# Shaping a nanobody against a RelE/ParE family toxin

The starting design is a 114-residue nanobody that sits against the helices and a neighbouring strand of its target, a type II toxin-antitoxin system RelE/ParE family toxin from Pseudomonadota. All structures and binding outcomes here are computed, not measured.

Target sequence: MPPVPIRVRPRARRDIDAAFGHYLGEAGVEVALHFADEVEQALHLLARQPGLGSHRHAAWLRWPALRSWPLRPWPYVVLYQQLQDHLDIVRVLHTARDIAASLAGADDQG

Starting nanobody: QVQLVESGGGLVQAGGSLRLSCAASGSGGIIFKMGWYRQAPGKQRELVAAIYLNVLIEYADSVKGRFTLSRDNAKNTVYLQMNSLKPEDTAVYYCNVGAGGEYWGQGTQVTVSS

Co-folded model of the target and the binder:
Amino acid sequence: MPPVPIRVRPRARRDIDAAFGHYLGEAGVEVALHFADEVEQALHLLARQPGLGSHRHAAWLRWPALRSWPLRPWPYVVLYQQLQDHLDIVRVLHTARDIAASLAGADDQG
Amino acid sequence: QVQLVESGGGLVQAGGSLRLSCAASGSGGIIFKMGWYRQAPGKQRELVAAIYLNVLIEYADSVKGRFTLSRDNAKNTVYLQMNSLKPEDTAVYYCNVGAGGEYWGQGTQVTVSS
């Protein structure tokens, strides 16, 4: 299937940069680069197949289009939605994070 | 669908300086990598410098301290400042961008005379 254009929200970009920096500091360059490669591969896959992610959070967050895609084996999840003309990458969050609080901006500065 | 526009190559005497630039344009998305590779005659293409996710800058050992990579995120442009150039830096320099795929510029010749 042809890929849809990807748009990464500034906050999601900061999420990815922060996760990369975490692995760089804690586990070294090789691990950090593997993480970055896995994020890139995941976004590329979702651009080709936007329907792969789970709707599991959509109802209780009152966000019908929201999907989640796990970055196995990393403890992160990609939160995204397909809009009319692009794939909107909303956040990339550690799986231990409170998703509702994170989407409301309680744990970041914007 | 990323398009790359390279500039800044040329002929320079040993000890001189050049500045390369590469502007990336096209559909939106995250640019995971921007950088420069080079290929001298009869040699394989090698990394010169790359920036990953605005966090990590890597340099080839042979250029550390002489070359500086910088990035302008607003313009999606990467710059390579090359100082103290040596004849061994003579090569075609290629812009490389990772953004949901791998993209290469057409290459710009850098020639350093003795």
């Amino acid at each position: 299937m042809p890929p849809v254009p990807i748009r990464v929200r500034p906050r999601a970009r900061r999420d990815i940069d922060a996760a990369f920096g975490h692995y760089l500091g804690e586990a070294g360059v090789e691990v950090a680069l593997h993480f970055a490669d896995e994020v890139e591969q995941a976004l590329h896959l979702l651009a080709r197949q936007p329907g792969l992610g789970s709707h599991r959070h959509a109802a209780w967050l009152r966000w019908p289009a929201l999907r989640s895609w796990p970055l196995r084996p990393w403890p992160y999840v990609v939160l995204y939605q397909q809009l009319q003309d692009h794939l909107d990458i909303v956040r990339v969050l550690h799986t231990a994070r409170d998703i509702a609080a994170s989407l409301a901006g309680a744990d970041d500065q914007g | 669908q990323v398009q790359l526009v390279e500039s800044g190559g040329g002929l320079v005497q040993a000890g001189g300086s050049l500045r390369l630039s590469c502007a990336a344009s096209g559909s939106g998305g995250i640019i995971f990598k921007m950088g420069w590779y080079r290929q001298a005659p009869g040699k394989q293409r090698e990394l010169v410098a790359a920036i990953y996710l605005n966090v990590l800058i890597e340099y080839a050992d042979s250029v550390k301290g002489r070359f500086t990579l910088s990035r302008d995120n607003a313009k999606n442009t990467v710059y390579l400042q090359m100082n103290s150039l040596k004849p061994e830096d003579t090569a075609v320099y290629y812009c490389n961008v990772g953004a949901g795929g791998e993209y290469w510029g057409q290459g710009t010749q850098v020639t350093v005379s003795s």

Numbering is sequential along each chain and follows no antibody scheme. In the binder's CDR1, I30 rests on target V8, and F32 on target V39 and E40. In CDR2, Y52 meets target L33, while L53, V55 and L56 cover a largely hydrophobic helical surface formed by target I16, D17, F20 and L24. In CDR3, the backbone of G100 hydrogen-bonds to target E40 and H44. Each round tests a mutation on the reference, the best design so far.

## Round 1: I30M

Binder I30, in CDR1, touches V8 on the target's strand. Methionine here outperforms isoleucine in silico, and I30M joins the reference.

M30 keeps that contact and also reaches target R13 and I16, while binder G28 gains a backbone-to-backbone hydrogen bond with target I6. The longer, unbranched side chain probably fits better between strand and helix.

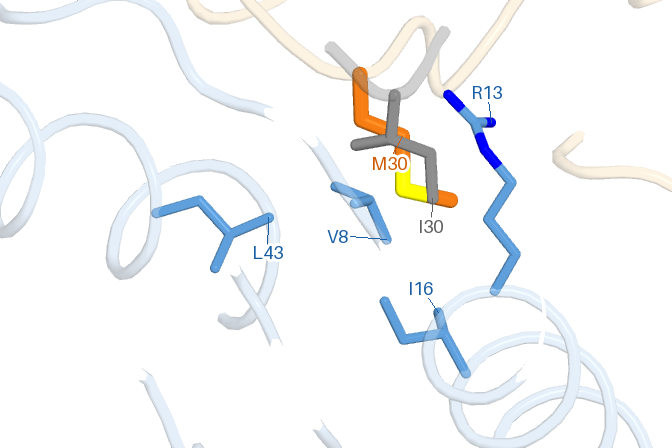
I30M with the old side chain in gray, the new one in orange, and target V8, R13, I16 and L43 in blue. Only one of the repeated predictions is pictured each time, with dashes for its possible hydrogen bonds; the text goes by what most predictions agree on, which may be fewer bonds.

## Round 2: M30F

Phenylalanine replaces binder M30, which lies against target V8, R13 and I16. The variant comes out behind in the prediction, so methionine stays.

F30 trades target R13 for E40, L43 and a backbone hydrogen bond to H44. Meanwhile binder F32 loses target V39, and binder G100 loses its bond to H44. The rigid ring seems to gain contacts at its neighbours' expense.

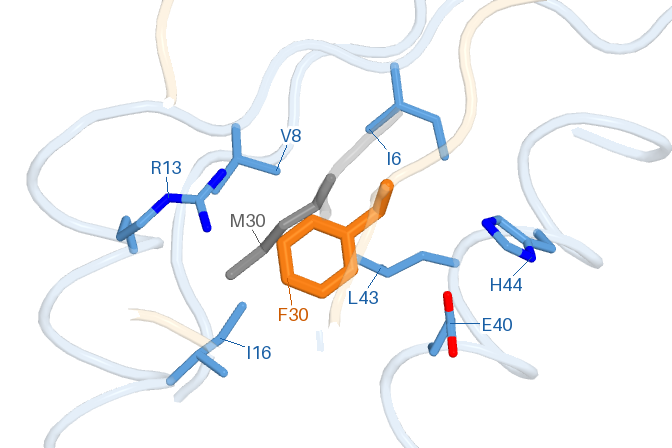
M30F among target V8, R13, I16, E40, L43 and H44.

## Round 3: G29V

Binder G29, in CDR1, only grazes target I6. Valine in its place is disfavored by the calculation.

V29 meets target H44 and some packing appears elsewhere, but binder M30 loses target I16 and binder G100 loses its bond to target E40. Binder E102 also approaches the similarly charged E40. A branched residue may force the loop into a less suitable shape.

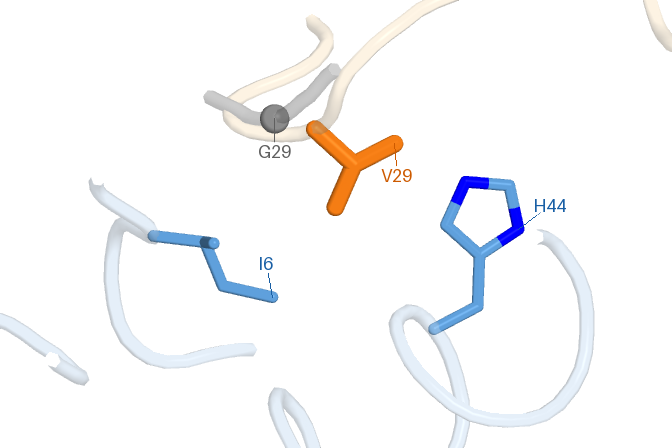
G29V beside target I6 and H44.

## Round 4: G100N

In CDR3, binder G100 bonds through its backbone to target E40 and H44. Changing it to asparagine is predicted to be damaging.

Both bonds give way to a hydrogen bond with target D37, and binder E102 moves near target E40. The new bond apparently cannot repay the lost backbone contacts and the added repulsion.

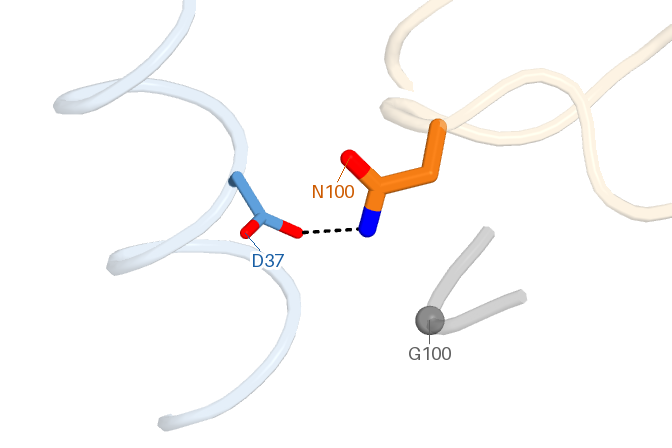
G100N near target D37, with the old binder laid onto the new pose.

## Round 5: G100K

The same glycine, with its bonds to target E40 and H44, now becomes lysine. This design underperforms in silico.

K100 lies against target D37 without forming a salt bridge. The glycine's bonds disappear, as does the one between binder G28 and target I6, and these losses probably outweigh the packing gained elsewhere.

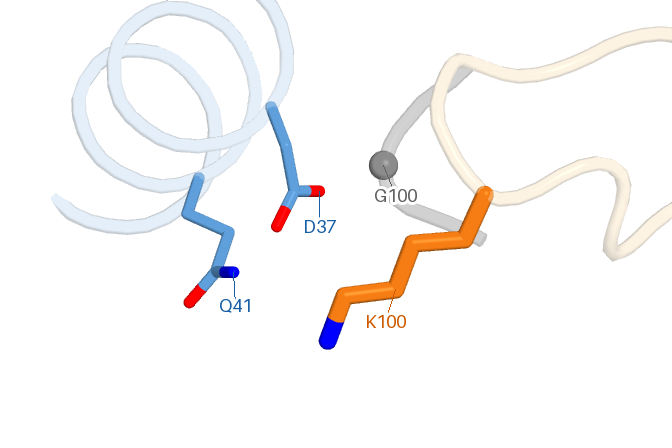
G100K near target D37 and Q41, with the old binder superposed on the new pose.

## Round 6: G100S

Serine adds only a small side chain to binder G100, the backbone partner of target E40 and H44. The calculation disfavors it, and glycine remains.

S100 merely brushes target D37 and E40, with neither hydrogen bond intact. Since three different side chains lose the same bonds, the close approach likely depends on glycine's size or backbone freedom.

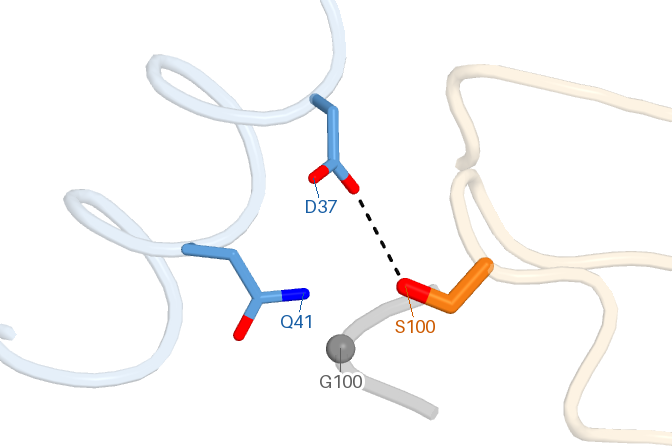
G100S near target D37 and Q41, with the old binder overlaid on the new pose.

## Round 7: F32E

In the reference, F32 of CDR1 covers target A36, V39, E40 and L43. With glutamate there, the design comes out far behind in the prediction.

No reliable pose emerges, so new contacts cannot be read. A plausible cause is the cost of burying a negative charge on nonpolar surface beside target E40.

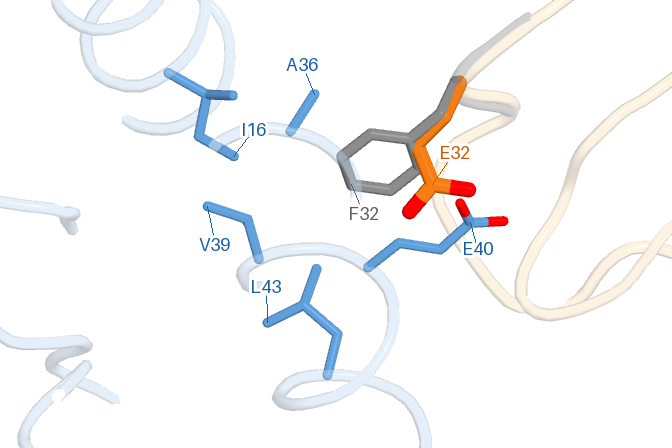
F32E laid onto the earlier design's pose, with target I16, A36, V39, E40 and L43.

## Round 8: G28W

Tryptophan replaces binder G28, whose backbone in CDR1 pairs with that of target I6. The mutation is predicted to be tolerated, with no clear gain, and is not carried forward.

W28 contacts target I6, E40 and H44, but the backbone pairing goes, along with the bond from binder G100 to H44. New packing and lost hydrogen bonds appear to cancel.

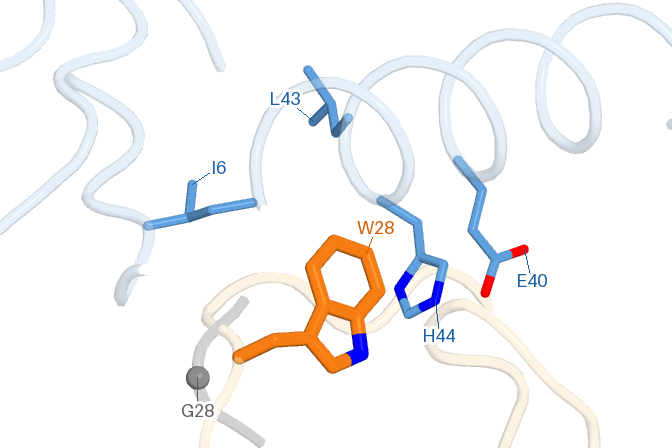
G28W with target I6, E40, L43 and H44.

## Round 9: F32I

Binder F32, spanning target A36, V39, E40 and L43, becomes isoleucine. The variant underperforms the reference in silico.

I32 retains only A36 and E40, and binder G28 loses its bond to target I6. Hydrophobicity alone seems insufficient: the shorter, branched chain covers less of the helix and offers no polar bond in exchange.

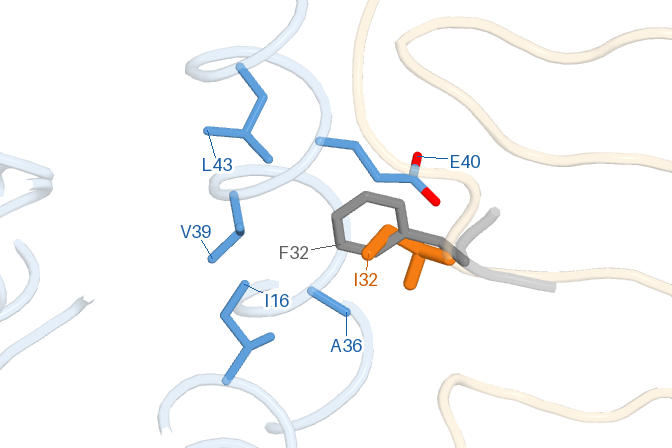
F32I against target I16, A36, V39, E40 and L43.

## Round 10: E58S

Binder E58, in CDR2, makes glancing contact with target V29. Serine here comes out about level in the prediction, and the reference keeps glutamate.

S58 has no persistent contact with the target, which suggests that this peripheral position contributes little.

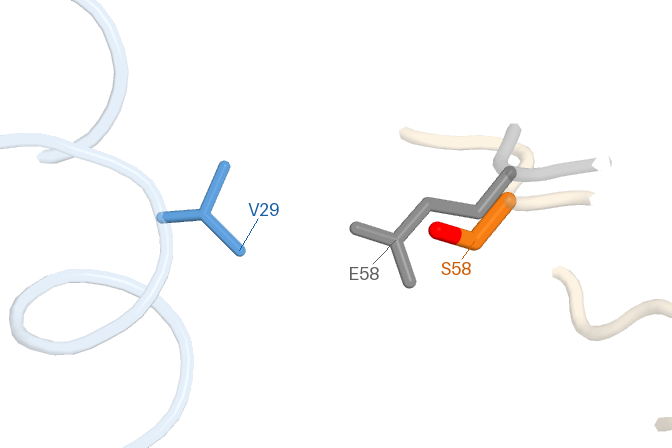
E58S beside target V29.

## Round 11: G98R

Binder G98, in CDR3, scarcely reaches target E40. Arginine at this position is predicted to be advantageous, and the reference now carries both I30M and G98R.

R98 lies along E40 and forms a salt bridge with it. The long, positive side chain probably helps by complementing the acid while leaving existing contacts intact.

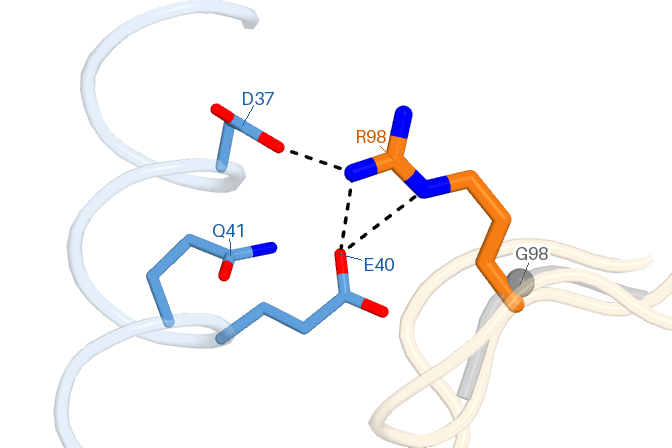
G98R with target D37, E40 and Q41.

## Round 12: M30F

With binder R98 in place, phenylalanine again replaces M30, which touches target V8, R13 and I16. The calculation disfavors the change.

As before, F30 leaves target R13 for E40, L43 and a backbone bond to H44. This time binder L56 loses target L24. A setback in both backgrounds suggests that the ring itself fits poorly.

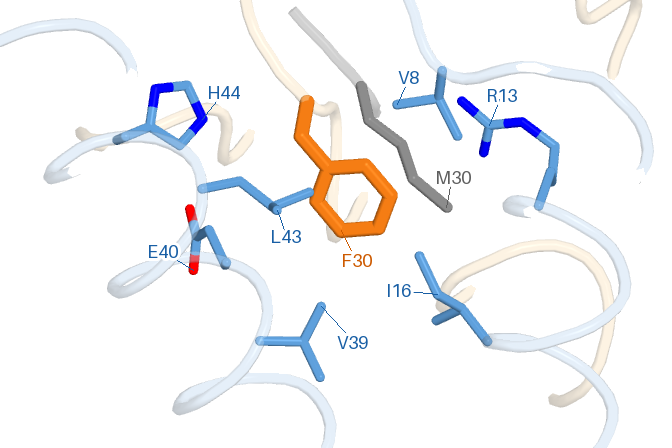
M30F surrounded by target V8, R13, I16, V39, E40, L43 and H44.

## Round 13: M30Y

Tyrosine takes the place of binder M30 against target V8, R13 and I16. It underperforms in silico by a wide margin.

Y30 keeps V8 and R13 but misses I16, and binder N54 loses a backbone hydrogen bond to target D17. The site seems to prefer a flexible chain to a ring, and the hydroxyl may add a burial cost.

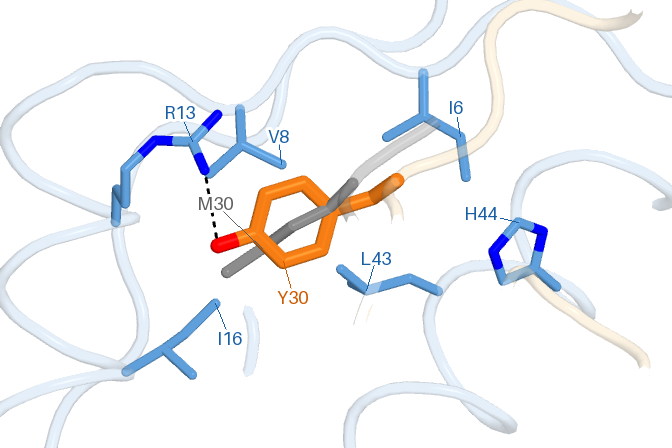
M30Y with target I6, V8, R13, I16, L43 and H44.

## Round 14: F32N

Binder F32, now resting on target A36, V39 and E40, is changed to asparagine. The calculation rates the two about equally, so phenylalanine stays.

N32 touches target A36 and hydrogen-bonds to its backbone and to target D37. Binder M30 shifts from target V8 onto V39, E40 and L43, while binder L53 loses target I16 and binder N54 its backbone bond to target D17. The new bonds, with methionine covering the vacated surface, plausibly compensate for the missing ring.

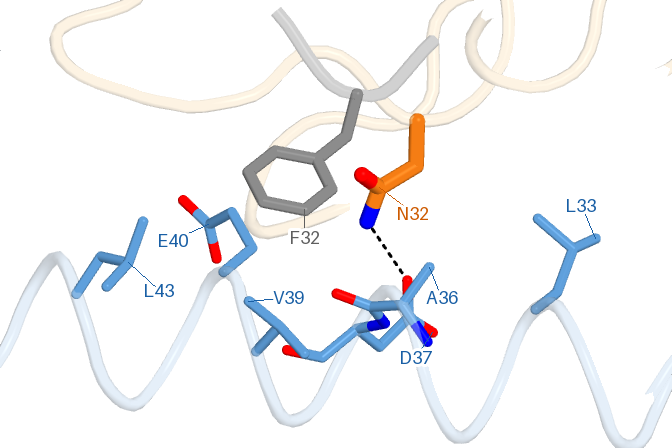
F32N beside target L33, A36, D37, V39, E40 and L43.

## Round 15: L56P

In CDR2, binder L56 nestles against target F20, L24 and V29. Proline here is predicted to be severely damaging.

The variant has no dependable placement on the target. Proline shortens the hydrophobic reach and constrains the backbone, and either effect could unseat CDR2.

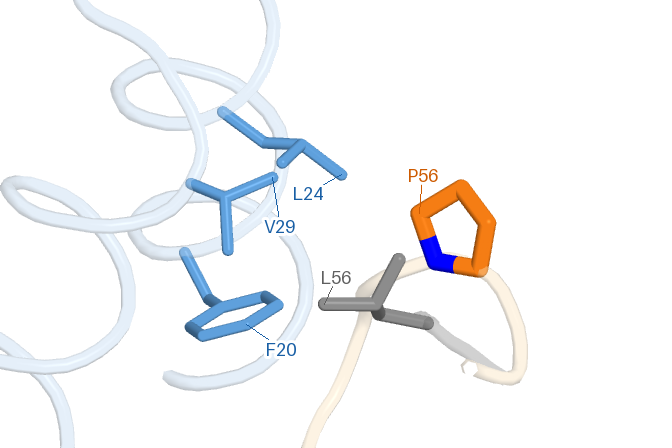
L56P placed on the earlier design's pose, with target F20, L24 and V29.

## Round 16: Y52F

Binder Y52, in CDR2, leans on target L33, and phenylalanine removes its hydroxyl. The mutation is strongly disfavored by the calculation.

The complex cannot be modelled with confidence. The contacts do not explain this, since the tyrosine shows no hydrogen bond to the target.

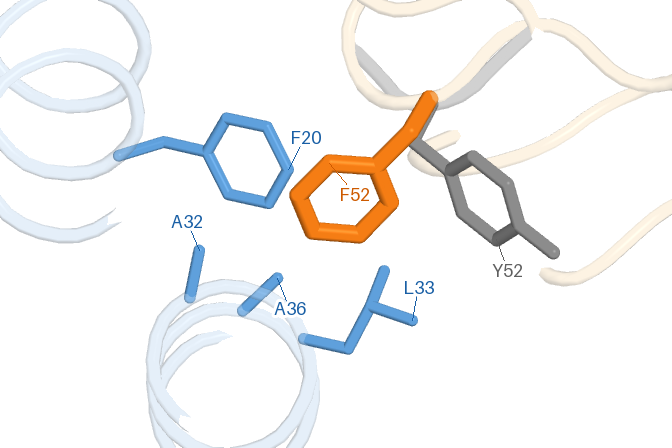
Y52F overlaid on the earlier design's pose, with target F20, A32, L33 and A36.

## The final design and what the target asks of a binder

The best design carries I30M and G98R. It comes out far ahead of the start in the prediction, although confidence in its modelled interface is moderate.

Final nanobody: QVQLVESGGGLVQAGGSLRLSCAASGSGGMIFKMGWYRQAPGKQRELVAAIYLNVLIEYADSVKGRFTLSRDNAKNTVYLQMNSLKPEDTAVYYCNVRAGGEYWGQGTQVTVSS

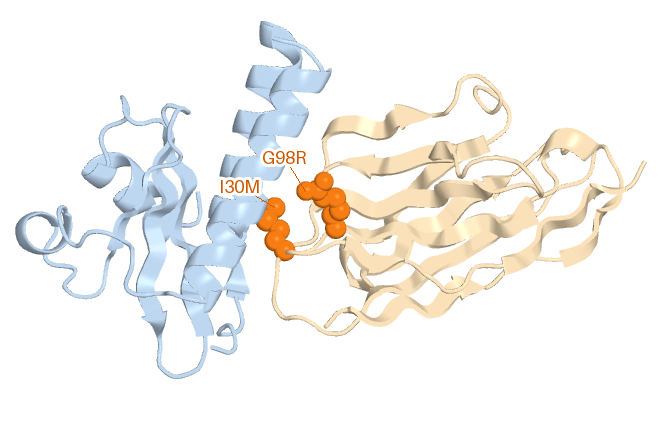
The final complex, with the target pale blue, the binder pale orange, and the side chains from I30M and G98R as orange spheres.

The predictions favor a binder that covers the target's hydrophobic surface and gives target E40 polar partners. In CDR1, they favor flexible methionine at position 30, reaching target V8, R13 and I16. Phenylalanine suits position 32, although hydrogen-bonding asparagine does about as well in the design carrying R98. In CDR2, they favor tyrosine at 52 and leucine at 56. Binder L53, N54 and V55 also contact the helix bearing target D17 and F20, but remain untested. In CDR3, they favor arginine at 98 for its salt bridge to target E40, and glycine at 100 for its backbone bonds to target E40 and H44.

On the binder, the calculations argue against valine at 29, aromatic rings at 30, glutamate or isoleucine at 32, phenylalanine at 52, proline at 56 and side chains at 100. Both favored mutations add contacts while preserving those already present.